A surface that mixes hydrocarbon side chains with charged and polar groups poses a double problem: a binder must shield the former from water without leaving the latter buried and unpaired. The helices, strands and loops at this site on the stage 0 sporulation protein A homolog from Eubacteriales formed such a surface. All structures and binding changes described here were computed, and none was observed experimentally.

Target sequence: MRNIIIISKNDELKRQLTSILTCTGYPHIYSSYDCMKTLSLVYRLNPKLIIIDMELPSIIFNDLLKLFSQPMKKIMLFIAPHSDVDANILILIKKGYSHFVIHPITEQLLINQVKEIMDQDNS

Starting nanobody sequence: QVQLVESGGGLVQAGGSLRLSCAASGFTSRILIMAWYRQAPGKEREWVAAITVGDDETKYADSVKGRFTISRDNAKNTVYLQMNSLKPEDTAVYYCYVLSIGNYWGQGTQVTVSA

Predicted structure:
């Protein structure tokens, strides 16, 4: 089962992501922005993809990133706003992350990254 | 169509220098970040250096600080990696990475540093 966790407080973004993912064959979607709930979901579901909204409050965002080990960096996809993003993305790249979708989100951009991440385990 | 073309790889003796180039073309959206990653045989791909487009802020992996310099030519939409004081452990395929509205990777250029 290919479980996806969406970490965001933005209901419109969550609805957009869920619609795109479900319509393209990824229907097992869960959401949270709370650190303890997120940790519980990760443990229970063993997700193949974690989508995180970079517009979360910085305290919550940084606390959530502390939860994830080095192997989990390969399954994290960041949704980034266009403005004021360059420095924050650069910090994440230095930390070893390499999967981003920049607003405005299109089905093509999202699904290209999702498939890249999901295909890492197909051997 | 988007293309990233790396060049400048090759064989060099330890202590030598190489300059990698990556020419970016076909982008219809603004380029935000250009970077270099590398992958040695049997290792995971690792980040090396990155530069922001616009204000040219740079960051480096600790293993290359002081030896490698990332730069860009805005007019040519090209990013460079000047690699000095090369060591055998720098041997890898070096990949160009561009972040625009999406994520884009070059095909890689081999760098081999002999003892």
């Amino acid at each position: 089962m290919r479980n996806i966790i969406i970490i965001s407080k933005n209901d419109e973004l969550k609805r957009q992501l869920t619609s795109i993912l479900t319509c393209t064959g990824y229907p097992h979607i869960y959401s949270s922005y709370d650190c303890m709930k997120t940790l519980s979901l990760v443990y229970r579901l063993n997700p193949k993809l974690i989508i995180i909204d970079m517009e979360l409050p910085s305290i919550i965002f940084n606390d959530l990133l502390k939860l994830f080990s080095q192997p989990m960096k390969k399954i994290m996809l960041f949704i980034a706003p266009h403005s004021d993003v360059d420095a924050n993305i650069l910090i994440l790249i230095k930390k070893g992350y390499s999967h981003f979708v920049i607003h405005p989100i299109t089905e093509q951009l999202l699904i290209n990254q999702v498939k890249e991440i999901m295909d890492q385990d197909n051997s | 169509q988007v293309q990233l073309v790396e060049s400048g790889g090759g064989l060099v003796q330890a202590g030598g220098s190489l300059r990698l180039s990556c020419a970016a073309s076909g982008f219809t959206s603004r380029i935000l970040i250009m970077a270099w990653y590398r992958q040695a045989p049997g290792k995971e791909r690792e980040w090396v250096a990155a530069i922001t487009v616009g204000d040219d802020e740079t960051k480096y992996a600790d293993s290359v600080k002081g030896r490698f310099t990332i730069s860009r030519d805005n007019a040519k939409n090209t990013v460079y990696l000047q690699m000095n004081s090369l060591k055998p452990e720098d041997t890898a395929v070096y990949y160009c990475y561009v972040l625009s509205i999406g994520n884009y990777w070059g095909q890689g250029t081999q760098v081999t540093v002999s003892a």

Residues are numbered sequentially along each chain, not by an antibody convention. At the start, the nanobody's Ile33, Trp47 and Leu99 covered a patch including target Ile89, Leu90, Ile93 and Phe100, while its Glu44 formed a salt bridge with target Lys74. Each trial made substitutions in the best nanobody so far, the incumbent, and was compared with it.

## Trial 1: Positions 30 and 103

Arg30Ala/Asn103Asp ranked lower than the starting design. In CDR1, Arg30 had only grazed target His82, but Asn103 in CDR3 had hydrogen-bonded to target Gln113 and the Phe100 backbone. Aspartate lacks the amide's hydrogen-bond donor, a possible cause, although the variant gave no reliable pose to examine.

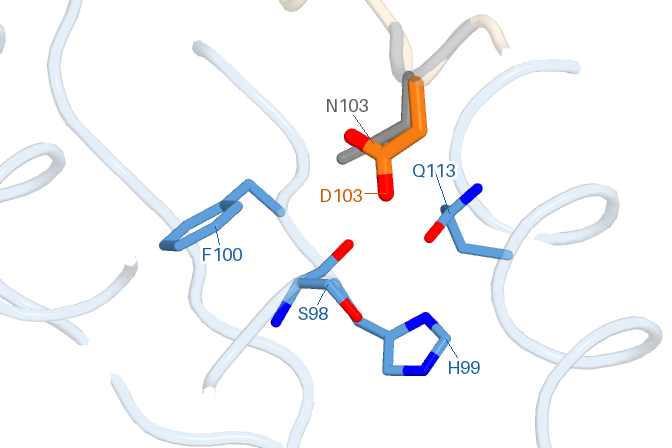
Asn103Asp, overlaid on the earlier pose near target Phe100 and Gln113, with the old side chain gray, the new one orange and target residues blue. Throughout, dashed lines are the polar contacts of just the one model drawn; the text follows the consensus of the predictions, so the two can differ.

## Trial 2: Positions 52 and 59

Thr52Ser/Lys59His was predicted to impair binding. Both original CDR2 residues had rested on target Leu90, and Thr52 also on Asp86. Shorter side chains may have covered the leucine less well, but the variant's placement was uncertain.

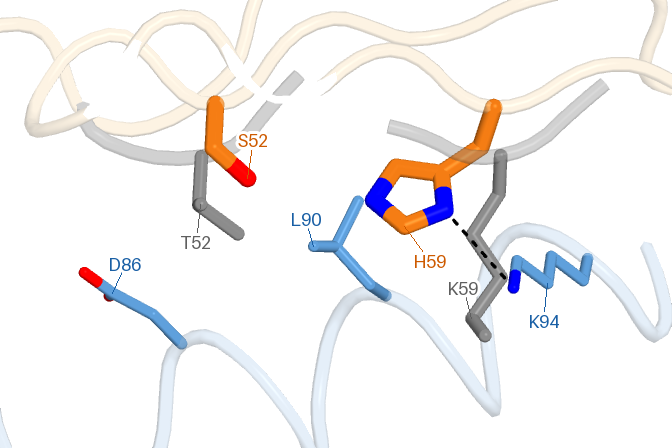
Thr52Ser and Lys59His near target Asp86, Leu90 and Lys94.

## Trial 3: Position 102

With Gly102Ile, the nanobody was expected to be a much stronger binder, and it became the incumbent. The CDR3 glycine had hardly reached target Leu109, whereas isoleucine packed against Val101, Leu109 and Gln113. Binder Ile101 also gained backbone-to-backbone hydrogen bonding with target Ile102, and binder Tyr97 engaged target Ser98, although Thr52 left target Asp86. The branched side chain probably both filled vacant hydrophobic space and steadied the loop against the target strand.

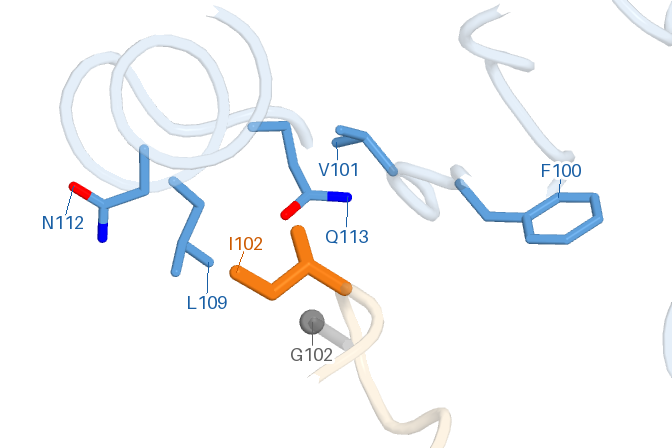
Gly102Ile beside target Val101, Leu109 and Gln113.

## Trial 4: Positions 99 and 104

Leu99Phe/Tyr104Arg ranked far lower, and no dependable pose emerged. Within CDR3, Leu99 had nestled against target Ile89 and Phe100, while Tyr104 had merely brushed Leu109. A rigid ring may have overfilled the leucine's space, but the added charge could also have contributed.

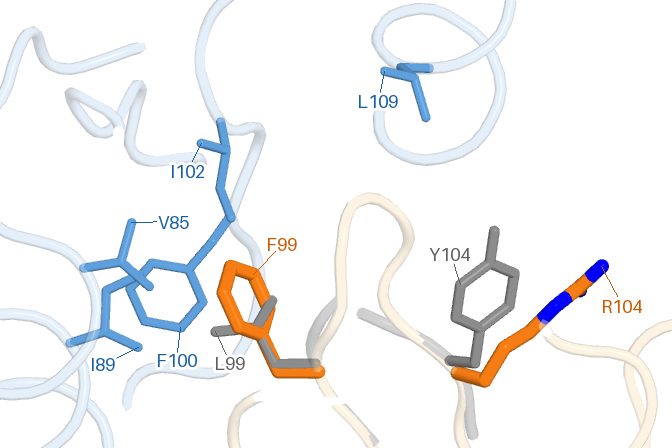
Leu99Phe and Tyr104Arg near target Ile89, Phe100 and Leu109.

## Trial 5: Positions 52 and 103

Thr52Ser/Asn103Pro was predicted to improve binding and was carried forward. Thr52 had by now only skimmed target Leu90, whereas serine hydrogen-bonded to Asp86. Proline rested on target Gln113, giving up the asparagine's hydrogen bonds to Gln113, Glu116 and the backbone of Ser98 and Phe100. Its ring may have compensated by stiffening CDR3, though neither substitution was tested alone.

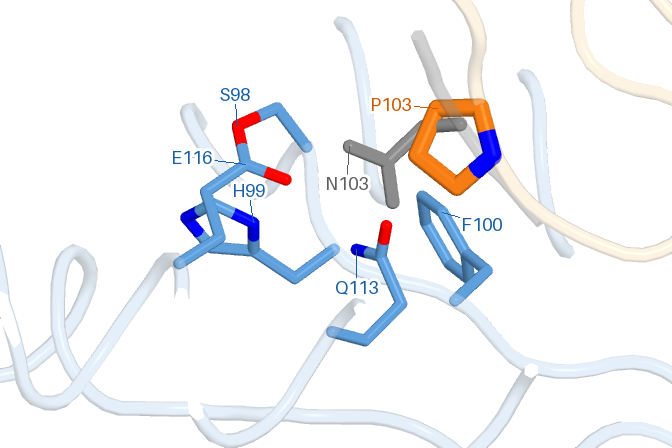
Asn103Pro among target Ser98, Phe100, Gln113 and Glu116.

## Trial 6: Positions 30 and 99

The pair Arg30Val/Leu99Gln was predicted to be very harmful, and the variant could not be placed reliably. Arg30 had still been marginal, near target His82, while Leu99 lay against Ile89 and Phe100. Burying a polar amide among these hydrophobic groups was the likelier fault.

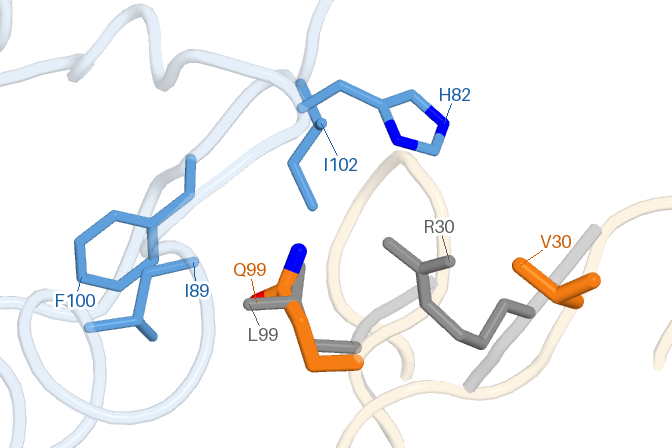
Arg30Val and Leu99Gln near target His82, Ile89 and Phe100.

## Trial 7: Positions 54 and 104

Gly54Ala/Tyr104Phe ranked level with the incumbent, which was retained. Like the glycine in CDR2, alanine scarcely touched target Asp86, and its methyl group could offer the carboxylate no hydrogen bond. Phenylalanine lost only the tyrosine's faint contact with target Leu109.

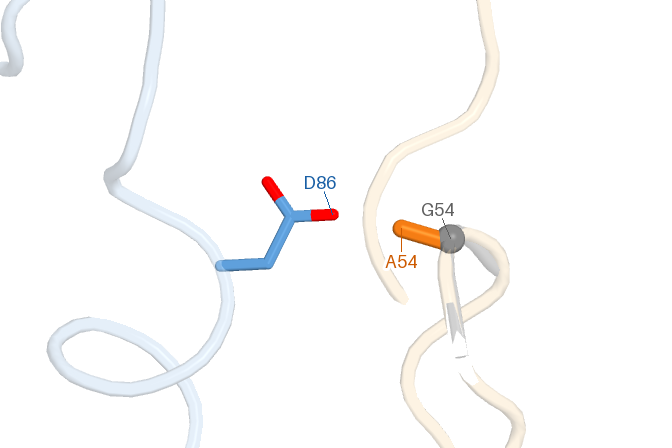
Gly54Ala beside target Asp86.

## Trial 8: Positions 50 and 57

Ala50Leu/Glu57Leu was expected to yield a much weaker binder. In CDR2, Leu50 pressed on target Leu90 and Ile93, which alanine had barely reached. However, Leu57 largely lost the glutamate's packing on target Leu90, and binder Lys59 also let go of that residue. The added bulk may have displaced useful neighbors.

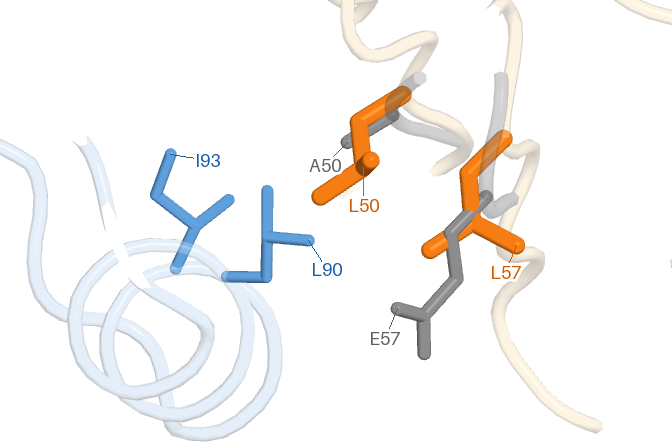
Ala50Leu and Glu57Leu near target Leu90 and Ile93.

## Trial 9: Position 103

On its own, Pro103Ile ranked lower. Isoleucine exchanged the proline's packing on target Gln113 for a backbone hydrogen bond to it and packing on His99. Binder Asp62 also gained a salt bridge with target Lys94. These contacts did not explain the decline, which may instead have reflected the loss of proline's backbone constraint.

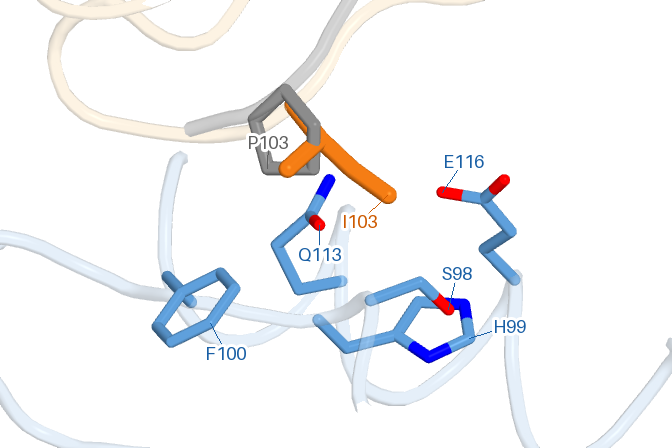
Pro103Ile near target His99 and Gln113.

## Trial 10: Positions 52 and 100

Ser52Phe/Ser100Asp was predicted to impair binding severely and gave no trustworthy pose. Phenylalanine removed the hydroxyl that had bonded to target Asp86 and added considerable bulk. Aspartate introduced charge where CDR3 Ser100 had lightly touched target Ile102. Either could have been responsible.

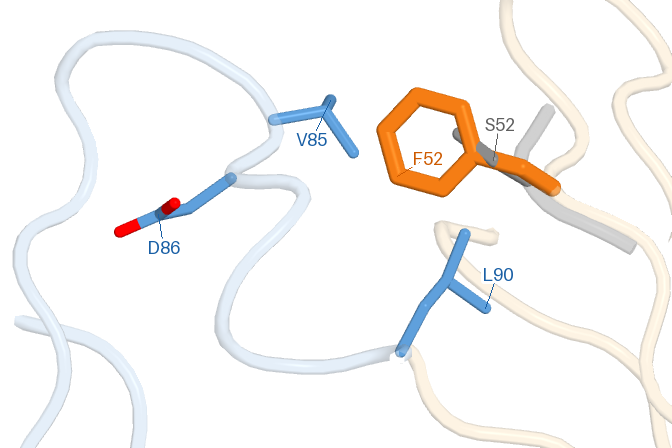
Ser52Phe near target Val85, Asp86 and Leu90.

## Trial 11: Position 102

The substitution Ile102Leu ranked far below the incumbent. Leucine kept the packing on target Val101, Leu109 and Asn112 but lost that on Gln113. So modest a change in contacts hardly accounted for the size of the drop. Since the residues are isomers, shape probably mattered, with isoleucine's branch next to the backbone better suiting the site or the loop.

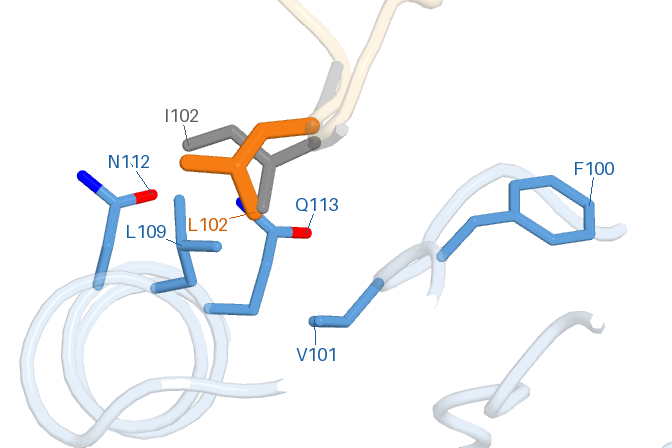
Ile102Leu among target Val101, Leu109, Asn112 and Gln113.

## Trial 12: Positions 54 and 101

Gly54Ser/Ile101Arg was predicted to be helpful, and the variant replaced the incumbent. Ser54 hydrogen-bonded to target Asp86, which glycine had only approached. In CDR3, Arg101 gave up the isoleucine's packing on target Ile102 but preserved the backbone pairing and the contact with Leu109. It also lay against target Pro104 and added hydrogen bonds to the backbone of Ile102 and Pro104. Arginine's hydrocarbon stem and polar tip appeared to suit this mixed surface, although the credit could not be divided between the substitutions.

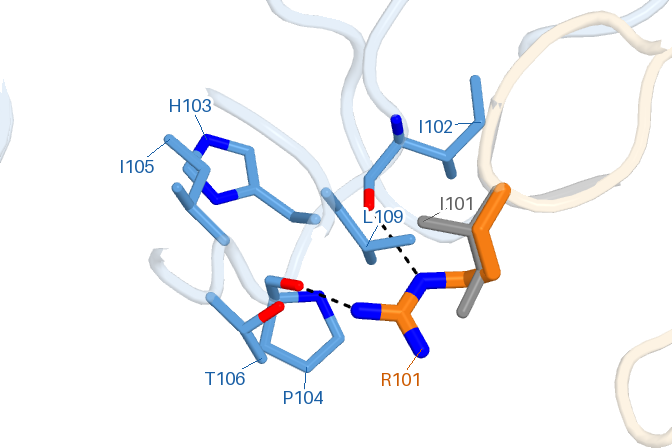
Ile101Arg beside target Ile102, Pro104 and Leu109.

## Trial 13: Positions 51 and 101

Ile51His/Arg101Val was expected to give a weaker binder. Position 51 in CDR2 barely met target Leu90 with either side chain. Valine maintained the backbone pairing and packed on target Ile102 and Leu109, but forfeited the arginine's extra hydrogen bonds and its reach to Pro104. That loss was a plausible cause, though histidine might also have disturbed CDR2, where Glu57 slipped off target Leu90.

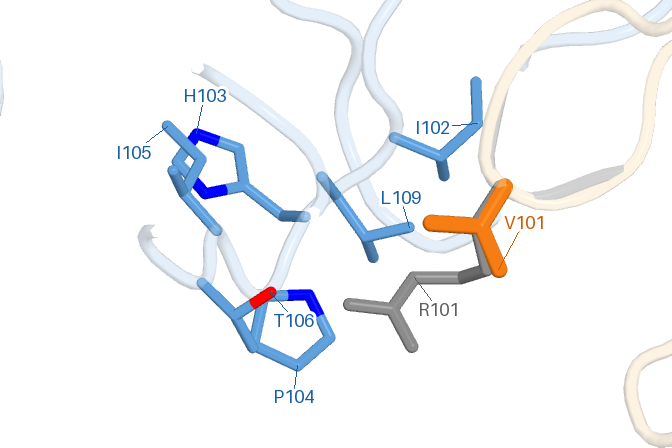
Arg101Val near target Ile102, Pro104 and Leu109.

## Trial 14: Position 57

Glu57Thr was predicted to be harmless but no advance, so glutamate stayed. Threonine packed on target Leu90 as glutamate had, suggesting that the charge was dispensable. Elsewhere, binder Ser52 regained a hydrogen bond to target Asp86, while Ile33 lost contact with target Ile93.

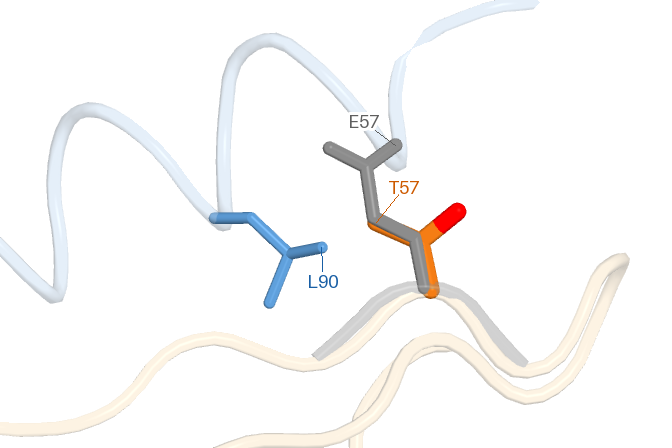
Glu57Thr beside target Leu90.

## Trial 15: Positions 50 and 100

Ala50Leu/Ser100His ranked lower. Histidine, like serine, only grazed target Ile102. Leu50 again packed on target Leu90 and Ile93, but binder Glu57 lost Leu90, and both the Arg30 salt bridge and Leu32 packing with target Asp86 disappeared. The recurrence of such losses implicated crowding at position 50, although Ala50Leu was never isolated.

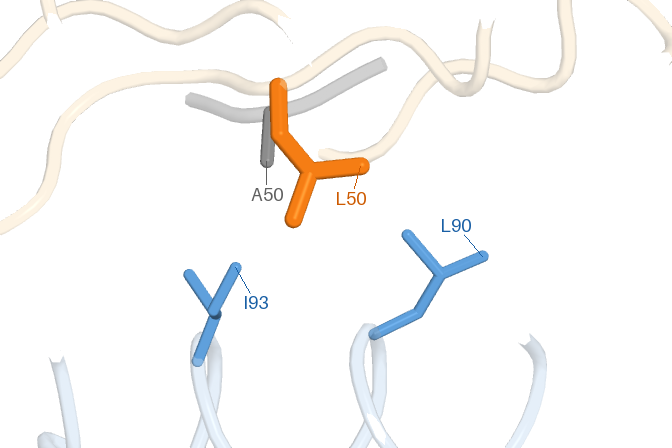
Ala50Leu against target Leu90 and Ile93.

## Trial 16: Position 33

Ile33Val left predicted binding essentially unchanged and was not adopted. The smaller CDR1 residue remained on target Leu90 and traded Ile93 for Ile89, apparently an even exchange within the hydrophobic patch.

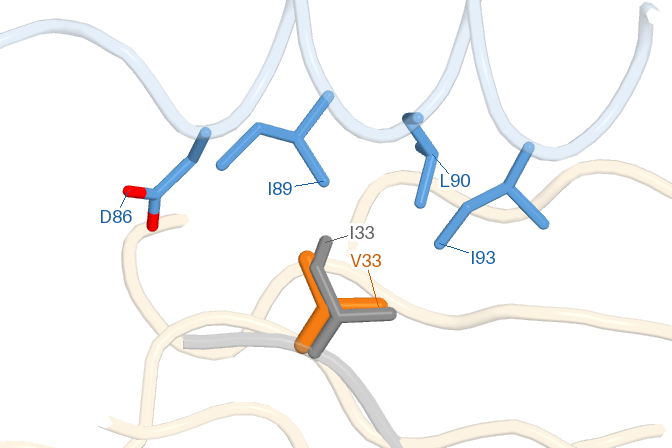
Ile33Val near target Ile89, Leu90 and Ile93.

## The design and its site

The best design, from trial 12, carried Thr52Ser/Gly54Ser/Ile101Arg/Gly102Ile/Asn103Pro. It had a confidently modelled interface and was expected to be a much stronger binder than the starting nanobody.

Final sequence: QVQLVESGGGLVQAGGSLRLSCAASGFTSRILIMAWYRQAPGKEREWVAAISVSDDETKYADSVKGRFTISRDNAKNTVYLQMNSLKPEDTAVYYCYVLSRIPYWGQGTQVTVSA

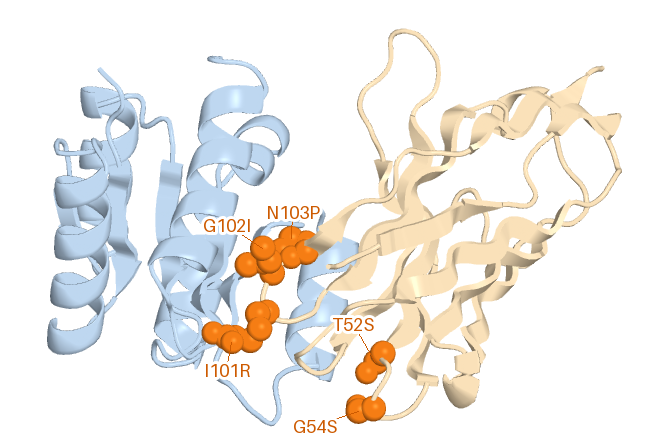
The final complex, with the target pale blue, the binder pale orange and side chains that differ from the start as orange spheres.

The predictions favored a closely fitted CDR3. The clearest preference was for isoleucine at binder position 102, against target Val101, Leu109, Asn112 and Gln113. Proline suited position 103, and leucine at 99 covered target Ile89 and Phe100. With less certainty, the predictions supported arginine at 101, reaching the target backbone at Pro104, and small hydroxyl side chains at 52 and 54, near target Asp86.

Binder Ile33, Trp47, Glu57 and Lys59 covered the surface around target Leu90 and Ile93, with valine tolerated at 33 and threonine at 57. Salt bridges from binder Arg30 to target Asp86 and from binder Glu44 to target Lys74 flanked this patch.

The predictions argued directly against leucine at binder position 102 and isoleucine at 103. On the weaker evidence of paired substitutions, they also discouraged aromatic or polar replacements at 99 and extra bulk at 50 or 52.